# Reading a nanobody interface, one mutation at a time

The surface covered here is a mixed one. Aromatic side chains on neighboring strands form a greasy floor, a loop beside them exposes backbone and a proline, and a nearby helix adds polar and acidic groups. It belongs to the DUF2726 domain-containing protein from the Vibrio harveyi group, and the binder is a nanobody. Every structure and every binding outcome below is computed by a model, not measured at the bench.

Target sequence: MTKPLWKVPLFKSEQERAFNQSLKEVFPNFFIYPNVAVSNLFDFEEIKGQLATGERDYFFKAIIDFVIYDPVDYTPKFFFEVDSVYHDTAEATIRDNKKNKFFDVAGITLHRVRLRSDSLTQKHDFIREIRNIIA

Starting nanobody, the first incumbent: QVQLVETGGGLVQAGGSLRLSCAASGNSVSKYQMGWFRQAPGKQRELVAAILPFGGTFYADSVKGRFTISRDNTKGSVYLQMNSLKPEDTAVYYCAALRLAGGSTSWRYWGRGTQVTVSS

Co-folded model of the target and the binder:
């Protein structure tokens, strides 16, 4: 809020940057879009009747870390969240549950990749996890 | 529910230009990913251009630099400016819309198409 959007770094952590690089390796021909607003993916009017008040409010604030688009038909195929080691607050859990709800209502899978608190394993571990998720 | 109506097709000489329009009506049409497909006789339908709600655009290699997709969210319209047209651009052009729903991530809504014929 203190800075215009064009001055905000694309990735707020080295882990997000490493995950982006891992996505490029797993999906070399796909289009990878970071920081996609949920309101750009789902129609609020279509799903609001299935949302609680707090979920409706969050819908317009929620961001998906990465959306992966098919290079042939330009359709969104995979949706990823990268959870950092600092993600374990009650507030973060509530927001995660609200995001899960949006995808559950739409019948679309949201994949979560969790960083381990005891090490920041590099791109190699992310690649393994991404490949296991999509296998 | 979204309805799509294409206009602007016709006959044009090679090297000429056409502008296709797609009127999109329905709830929240500005939030849809929009695209133009084309299908020549005996060929598979192919994506020509797409525009995301958040501004990203895609162009097939065969039309890059010649075609431009744009949208006017106030009118609910999507446009395809086609310059330097070639006979191989001859096809029926379809407007399409994508919205995630019901477990689907595919192009969900389609117009009836408009014929573009490029004479040599």
């Amino acid at each position: 809020m203190t800075k215009p959007l064009w001055k905000v770094p694309l990735f707020k952590s080295e882990q997000e940057r490493a995950f982006n690089q891992s996505l490029k390796e797993v999906f070399p021909n796909f289009f990878i879009y970071p920081n996609v607003a949920v309101s750009n993916l789902f129609d609020f009017e279509e799903i609001k009747g299935q949302l609680a008040t707090g979920e409706r409010d969050y819908f317009f604030k929620a961001i998906i870390d990465f959306v992966i688009y098919d290079p042939v038909d330009y359709t969104p195929k995979f949706f990823f969240e990268v959870d950092s080691v600092y993600h374990d607050t009650a507030e973060a859990t509530i927001r995660d549950n609200k995001k899960n709800k949006f995808f559950d209502v739409a019948g679309i899978t949201l994949h979560r990749v969790r960083l381990r608190s005891d090490s920041l394993t590099q791109k190699h571990d992310f690649i393994r996890e991404i490949r296991n998720i999509i296998a | 529910q979204v309805q799509l109506v294409e206009t602007g097709g016709g006959l044009v000489q090679a090297g000429g230009s056409l502008r296709l329009s797609c009127a999109a009506s329905g709830n929240s049409v500005s939030k849809y990913q929009m695209g133009w497909f084309r299908q020549a006789p005996g060929k598979q339908r192919e994506l020509v251009a797409a525009i995301l709600p958040f501004g990203g655009t895609f162009y097939a290699d065969s039309v890059k630099g010649r075609f431009t997709i744009s949208r006017d969210n106030t009118k609910g319209s999507v446009y395809l400016q086609m310059n330097s047209l070639k006979p191989e651009d001859t096809a029926v052009y379809y407007c399409a819309a994508l919205r995630l729903a019901g477990g689907s991530t595919s192009w969900r809504y389609w117009g009836r198409g408009t014929q573009v014929t490029v004479s040599s």

Residues are numbered sequentially along each chain, not by an antibody scheme. Each mutant is built on the incumbent, the best design so far, and is compared with it.

## Leucine 98 to phenylalanine

Q: Leu98, in the binder's CDR3, packs on the target's Thr75 and Pro76. Does leucine 98 to phenylalanine hurt the binder's binding?

A: Yes, it is predicted to hurt binding, plainly though not drastically, and the incumbent stays. Phe98 still packs on Thr75 and Pro76, and binder residues Arg99, Leu100 and Thr105 even gain hydrogen bonds. The contacts therefore don't explain the loss; the ring's extra bulk may simply fit less well.

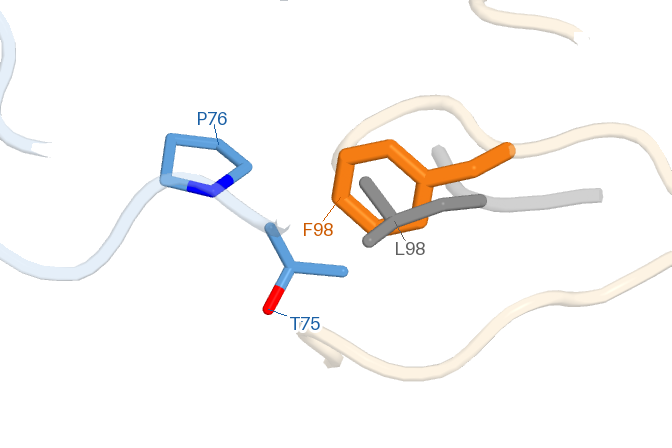
Close-up of leucine 98 to phenylalanine, with the old side chain gray, the new one orange and the target's Thr75 and Pro76 blue. The close-ups each come from a single predicted structure, whose polar contacts are dashed; the text goes by what most predictions agree on, which may be fewer bonds.

## Phenylalanine 54 to valine

Q: Phe54, in CDR2, lies against the target's Tyr33, Val36 and Asn40. Suppose phenylalanine 54 to valine were present. Would this binder become a poorer binder of the target?

A: Yes, a far poorer one, by prediction. The incumbent stays. The model no longer places the binder with confidence, so there are no new contacts to read. Valine is smaller and has no ring, so it probably fills too little of this partly aromatic site.

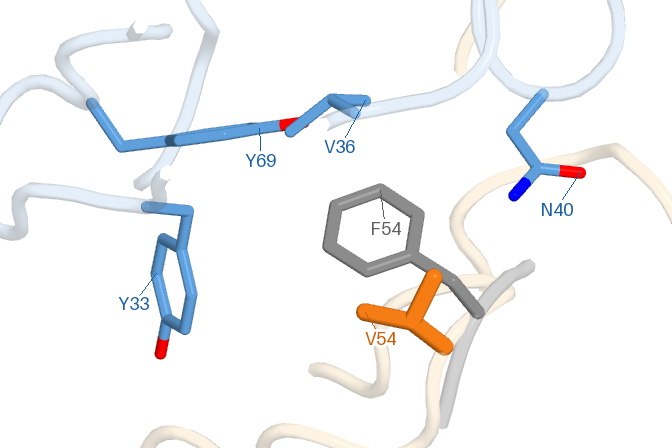
Close-up of phenylalanine 54 to valine, with the target's Tyr33, Val36, Asn40 and Tyr69.

## Proline 53 to valine with leucine 100 to phenylalanine

Q: Pro53, in CDR2, packs on the target's Asn40. Leu100, in CDR3, sits among Leu41, Phe42, Pro76 and Phe79. Rate proline 53 to valine plus leucine 100 to phenylalanine as positive, negative, or null for affinity.

A: Strongly negative, most likely, so the incumbent is kept. The predicted placement is too uncertain to show what either new residue touches. Phenylalanine may be too large for leucine's place, but the two mutations come together and the blame can't be assigned.

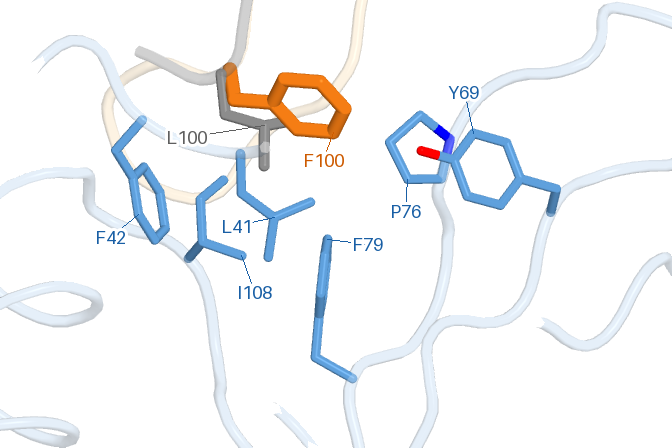
Close-up of leucine 100 to phenylalanine, laid onto the earlier design's pose, with the target's Leu41, Phe42, Tyr69, Pro76, Phe79 and Ile108.

## Arginine 99 to alanine with leucine 100 to arginine

Q: In CDR3, the side chain of Arg99 hydrogen-bonds to the backbone of the target's Phe42 and packs on Phe42 and Asp43. Its neighbor Leu100 is buried against Leu41, Phe42, Pro76 and Phe79. Does changing arginine 99 to alanine and leucine 100 to arginine hurt the binder's binding?

A: Yes, it is expected to hurt binding badly, and the incumbent holds. No trustworthy interface is modelled. A charged arginine is a poor match for the greasy surroundings of position 100, which is a likely reason, though the alanine may contribute too.

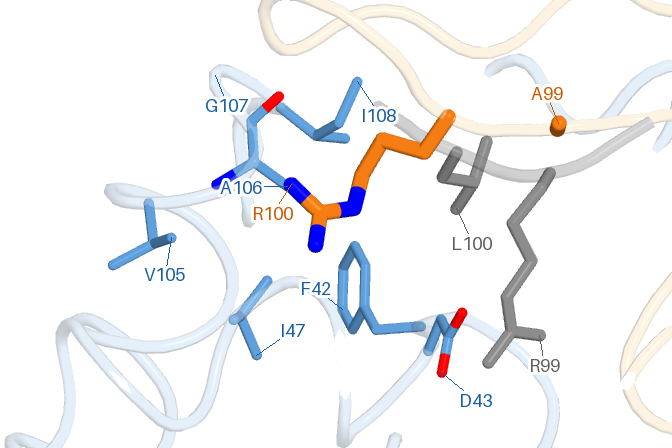
Close-up of leucine 100 to arginine and arginine 99 to alanine, laid onto the earlier design's pose, with the target's Phe42, Asp43, Ile47, Val105, Ala106, Gly107 and Ile108.

## Phenylalanine 54 to methionine with leucine 100 to phenylalanine

Q: Phe54 still covers the target's Tyr33, Val36 and Asn40, and Leu100 still packs on Leu41, Phe42, Pro76 and Phe79. Suppose phenylalanine 54 to methionine and leucine 100 to phenylalanine were both present. Would this binder become a poorer binder of the target?

A: Yes, a much poorer one is predicted, and the incumbent is unchanged. The model can't settle on a binding position. Both new residues are hydrophobic, so the trouble may lie in shape rather than polarity, but this mutant doesn't show which mutation matters more.

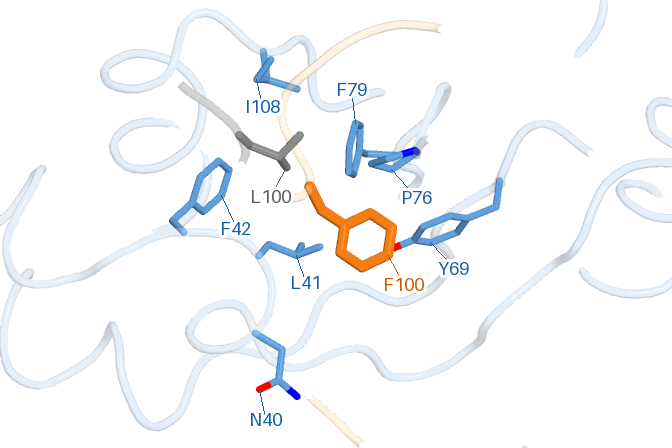
Close-up of leucine 100 to phenylalanine, laid onto the earlier design's pose, with the target's Asn40, Leu41, Phe42, Tyr69, Pro76, Phe79 and Ile108.

## Arginine 99 to phenylalanine with leucine 100 to methionine

Q: Arg99 offers its side-chain hydrogen bond to Phe42's backbone and its packing on Phe42 and Asp43, while Leu100 fills the space by Leu41, Phe42, Pro76 and Phe79. Rate arginine 99 to phenylalanine plus leucine 100 to methionine as positive, negative, or null for affinity.

A: Negative, most likely, and by a wide margin. The incumbent remains. With no reliable placement, the new contacts are unknown. Phenylalanine can't replace arginine's side-chain hydrogen bond, and methionine is shaped differently from leucine; either could be at fault.

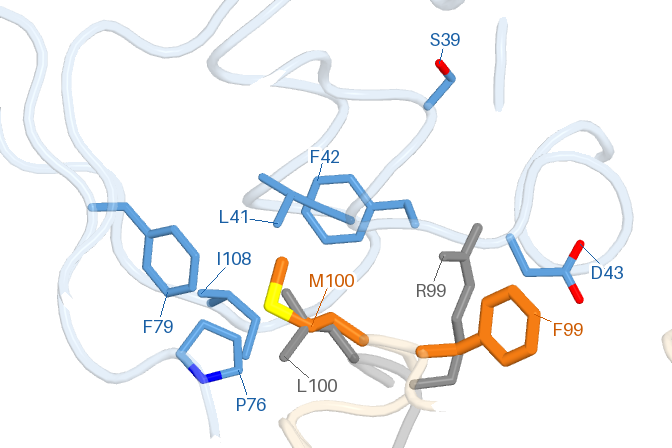
Close-up of leucine 100 to methionine and arginine 99 to phenylalanine, with the target's Ser39, Leu41, Phe42, Asp43, Pro76, Phe79 and Ile108.

## Leucine 52 to valine with glycine 103 to arginine

Q: Leu52, in CDR2, packs on the target's Tyr33, Tyr69 and Tyr74. Gly103, in CDR3, pairs backbone to backbone with Ala106. Does combining leucine 52 to valine with glycine 103 to arginine hurt the binder's binding?

A: Yes, severely, according to the prediction, so the incumbent stands. The interface is not modelled with any certainty. Arginine adds a long side chain where glycine has none, which may crowd the backbone pairing, but the valine can't be cleared.

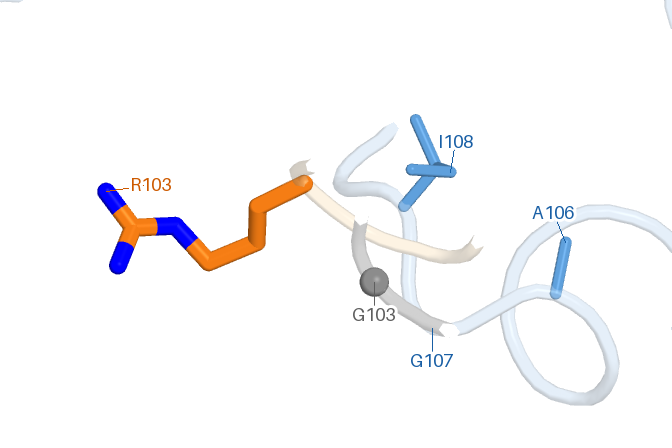
Close-up of glycine 103 to arginine, laid onto the earlier design's pose, with the target's Ala106, Gly107 and Ile108.

## Alanine 101 to arginine

Q: Ala101, in CDR3, only grazes the target's Glu46 and Ala106. Suppose alanine 101 to arginine were present. Would this binder become a poorer binder of the target?

A: Yes, a far poorer one, as modelled, and the incumbent stays. No dependable contacts emerge. Arginine's charge should suit nearby Glu46, so the likelier problem is its size in a spot that holds only a small alanine.

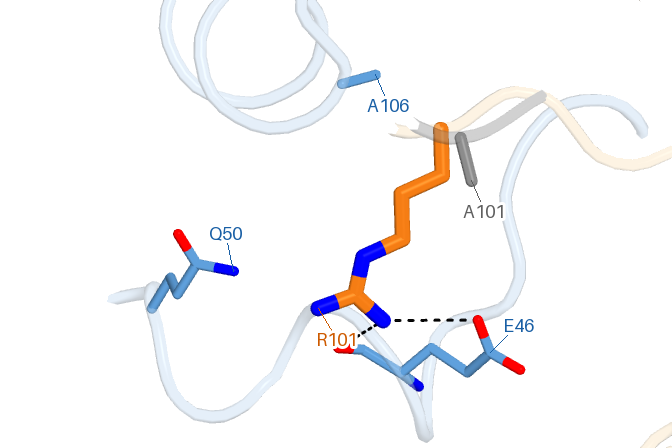
Close-up of alanine 101 to arginine, with the target's Glu46, Gln50 and Ala106.

## Arginine 99 to valine

Q: Arg99 hydrogen-bonds through its side chain to Phe42's backbone and packs on Phe42 and Asp43. Rate arginine 99 to valine as positive, negative, or null for affinity.

A: Positive, most likely, by a clear step. This mutant becomes the incumbent. Val99 gives up the hydrogen bond but still packs on Phe42 and Asp43. Elsewhere, Lys31's backbone bonds to Asn40, Tyr32 packs on Asp43 and Phe54 reaches Tyr69, while Leu47, Ala50 and Leu52 lose some packing. One plausible reason is that a nonpolar side chain sits more easily against Phe42 than a charged one.

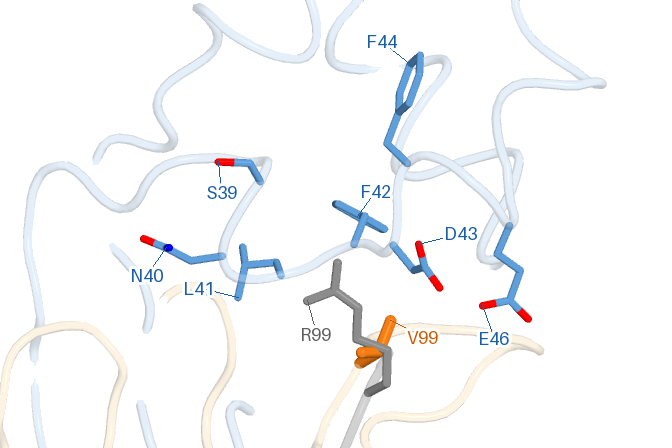
Close-up of arginine 99 to valine, with the target's Ser39, Asn40, Leu41, Phe42, Asp43, Phe44 and Glu46.

## Glycine 103 to proline

Q: In the new incumbent, Gly103 keeps its backbone-to-backbone hydrogen bonding with the target's Ala106. Does glycine 103 to proline hurt the binder's binding?

A: Yes, it is predicted to hurt binding greatly, and the incumbent carrying Val99 is retained. The binder's position becomes uncertain. Proline is rigid and ill suited to backbone pairing, which probably accounts for the loss.

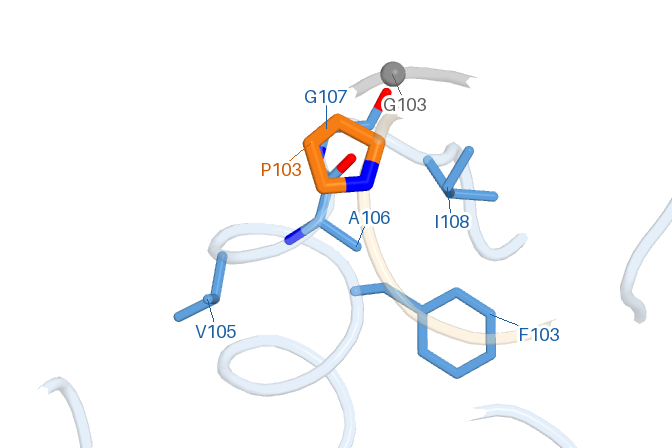
Close-up of glycine 103 to proline, laid onto the earlier design's pose, with the target's Phe103, Val105, Ala106, Gly107 and Ile108.

## Tyrosine 32 to tryptophan with leucine 52 to arginine

Q: Tyr32, in CDR1, packs on the target's Asp43, and Leu52 packs on Tyr33 and Tyr69. Suppose tyrosine 32 to tryptophan and leucine 52 to arginine were both present. Would this binder become a poorer binder of the target?

A: Yes, a markedly poorer one, by prediction. The incumbent doesn't change. No firm set of contacts is available. Arginine brings charge to a position where leucine packs on aromatic rings, a likely handicap, but tryptophan's share is unresolved.

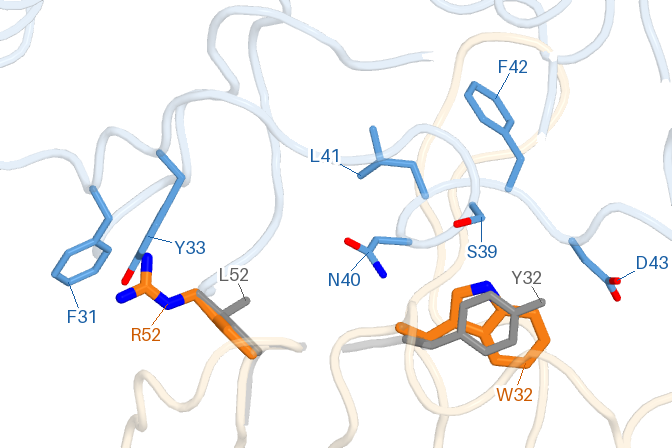
Close-up of leucine 52 to arginine and tyrosine 32 to tryptophan, laid onto the earlier design's pose, with the target's Phe31, Tyr33, Ser39, Asn40, Leu41, Phe42 and Asp43.

## Tyrosine 32 to phenylalanine with tyrosine 109 to aspartate

Q: Tyr32 packs on the target's Asp43, and Tyr109, in CDR3, hydrogen-bonds to Asp43 and Glu46. Rate tyrosine 32 to phenylalanine plus tyrosine 109 to aspartate as positive, negative, or null for affinity.

A: Negative, most likely, and heavily so; the incumbent is kept. The modelled pose is unreliable. Aspartate would put a negative charge near two acidic target residues, so repulsion is a reasonable suspicion, though the paired mutations are not separated.

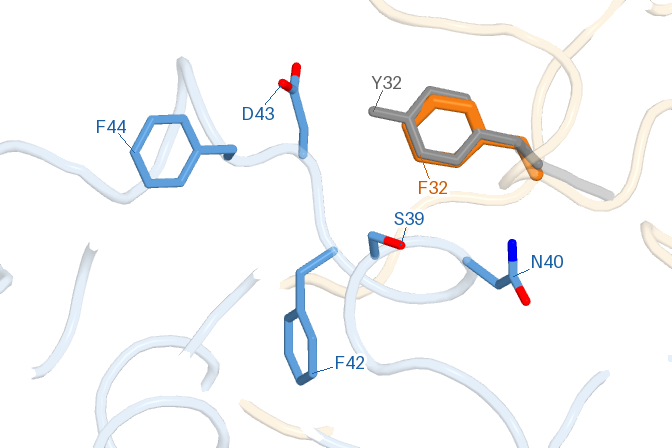
Close-up of tyrosine 32 to phenylalanine, laid onto the earlier design's pose, with the target's Ser39, Asn40, Phe42, Asp43 and Phe44.

## Tyrosine 32 to isoleucine with threonine 57 to proline

Q: Tyr32 packs on the target's Asp43, while Thr57, in CDR2, has no steady contact with the target. Does pairing tyrosine 32 to isoleucine with threonine 57 to proline hurt the binder's binding?

A: No, it is predicted to help, by a clear step, and this mutant becomes the incumbent. Ile32 only brushes Ser39, Asn40 and Phe42, and Pro57 still lacks a steady contact. Nearby, Ser28 hydrogen-bonds to and packs on Asp43, and Lys31 packs on Ser39, while Pro53 loses Asn40. Losing the bulky ring may let these neighbors settle closer, but the pair shares the credit.

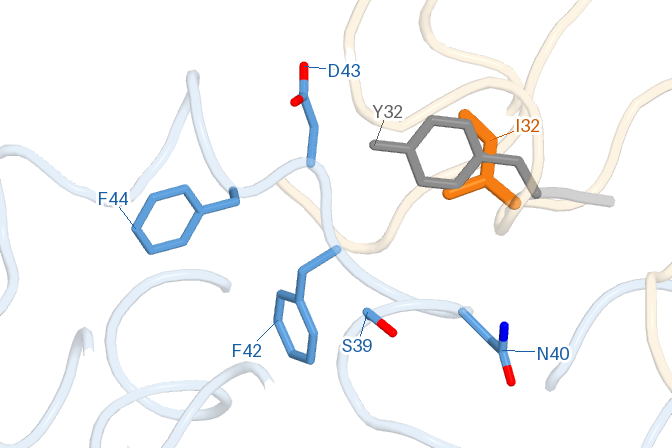
Close-up of tyrosine 32 to isoleucine, with the target's Ser39, Asn40, Phe42, Asp43 and Phe44.

## Phenylalanine 54 to glycine

Q: Phe54 now packs on the target's Tyr33, Val36, Asn40 and Tyr69. Suppose phenylalanine 54 to glycine were present. Would this binder become a poorer binder of the target?

A: Yes, a far poorer one is expected, and the incumbent stays. The model loses its confident placement. Glycine has no side chain to pack with, so the likely cause is the loss of everything the ring covered.

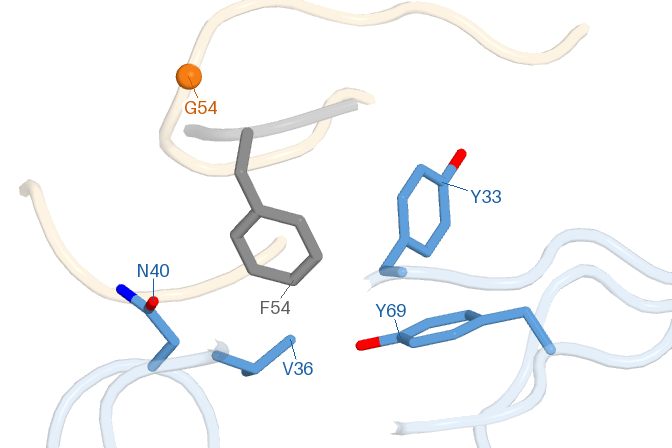
Close-up of phenylalanine 54 to glycine, laid onto the earlier design's pose, with the target's Tyr33, Val36, Asn40 and Tyr69.

## Leucine 100 to valine

Q: Leu100 packs on the target's Leu41, Phe42, Phe79, Phe103 and Ile108, and its backbone pairs with that of Leu41. Rate leucine 100 to valine as positive, negative, or null for affinity.

A: Negative, most likely, with a large predicted loss, so the incumbent holds. No contacts can be read with confidence. Valine is just as greasy but shorter, so it probably fills this hydrophobic site less completely.

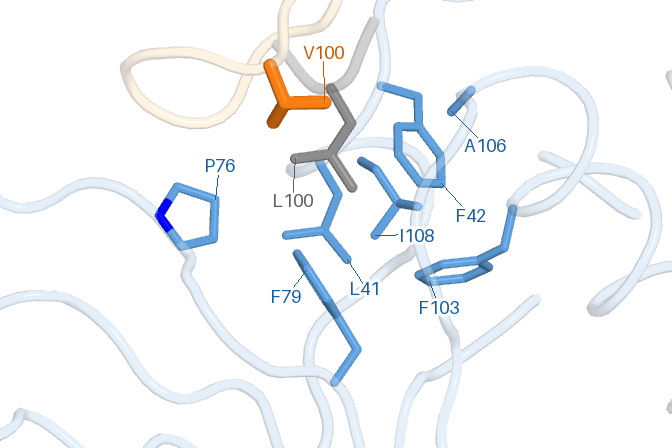
Close-up of leucine 100 to valine, with the target's Leu41, Phe42, Pro76, Phe79, Phe103, Ala106 and Ile108.

## Glutamine 33 to threonine

Q: The side chain of Gln33, in CDR1, hydrogen-bonds to the backbone of the target's Tyr74. Does glutamine 33 to threonine hurt the binder's binding?

A: Yes, it is predicted to hurt binding badly, and the incumbent remains. Its pose can't be trusted to show contacts. Threonine is also polar but shorter, so it may fail to reach Tyr74.

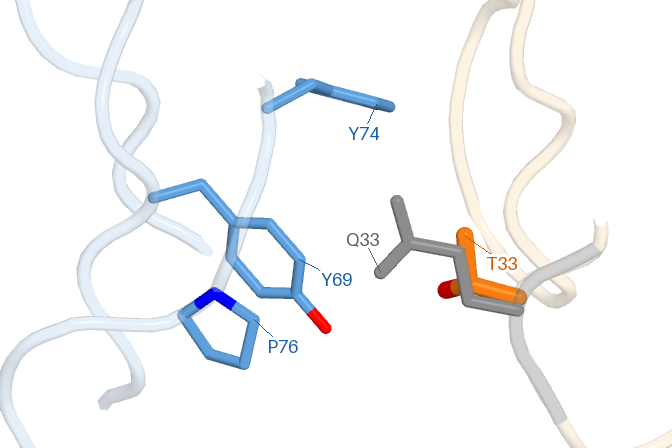
Close-up of glutamine 33 to threonine, laid onto the earlier design's pose, with the target's Tyr69, Tyr74 and Pro76.

## The final design

The last incumbent is the overall best. It carries Val99, Ile32 and Pro57, and is predicted to bind far better than the starting nanobody.

Final sequence: QVQLVETGGGLVQAGGSLRLSCAASGNSVSKIQMGWFRQAPGKQRELVAAILPFGGPFYADSVKGRFTISRDNTKGSVYLQMNSLKPEDTAVYYCAALVLAGGSTSWRYWGRGTQVTVSS

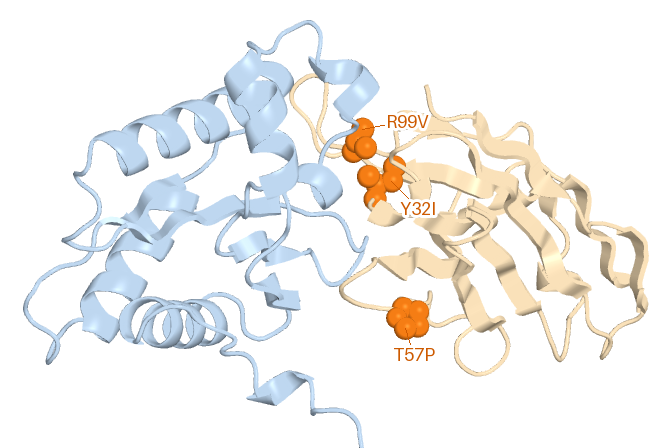
The whole final complex, with the target pale blue, the binder pale orange and the side chains that differ from the start shown as orange spheres.

## What this target wants from a binder

The predictions favor a greasy center held in place by a few exact polar contacts. Position 100 wants leucine: valine alone fails, and phenylalanine, methionine and arginine fail in pairs. Position 54 wants phenylalanine's broad ring, since valine and glycine each fail alone. Position 33 wants glutamine, long enough to reach Tyr74's backbone.

Small residues matter too. Glycine is favored at 103, beside Ala106, where proline fails alone, and alanine at 101, where arginine fails. Leucine is preferred over phenylalanine at 98, by a smaller margin.

At 99, valine is favored over arginine; alanine and phenylalanine were seen only alongside changes at 100, so they remain unjudged. Isoleucine at 32 looks favorable, but only together with proline at 57. Leu52 and Tyr109 make sensible contacts, yet their replacements were tested only in pairs, so their importance is likely rather than shown.

What to avoid, on these predictions, is trimming the side chains at 54 and 100, adding bulk at 101, or stiffening the backbone at 103. Charge placed among the target's aromatic residues, or a negative group near Asp43 and Glu46, is a reasonable thing to distrust, though the evidence for both comes from paired mutations.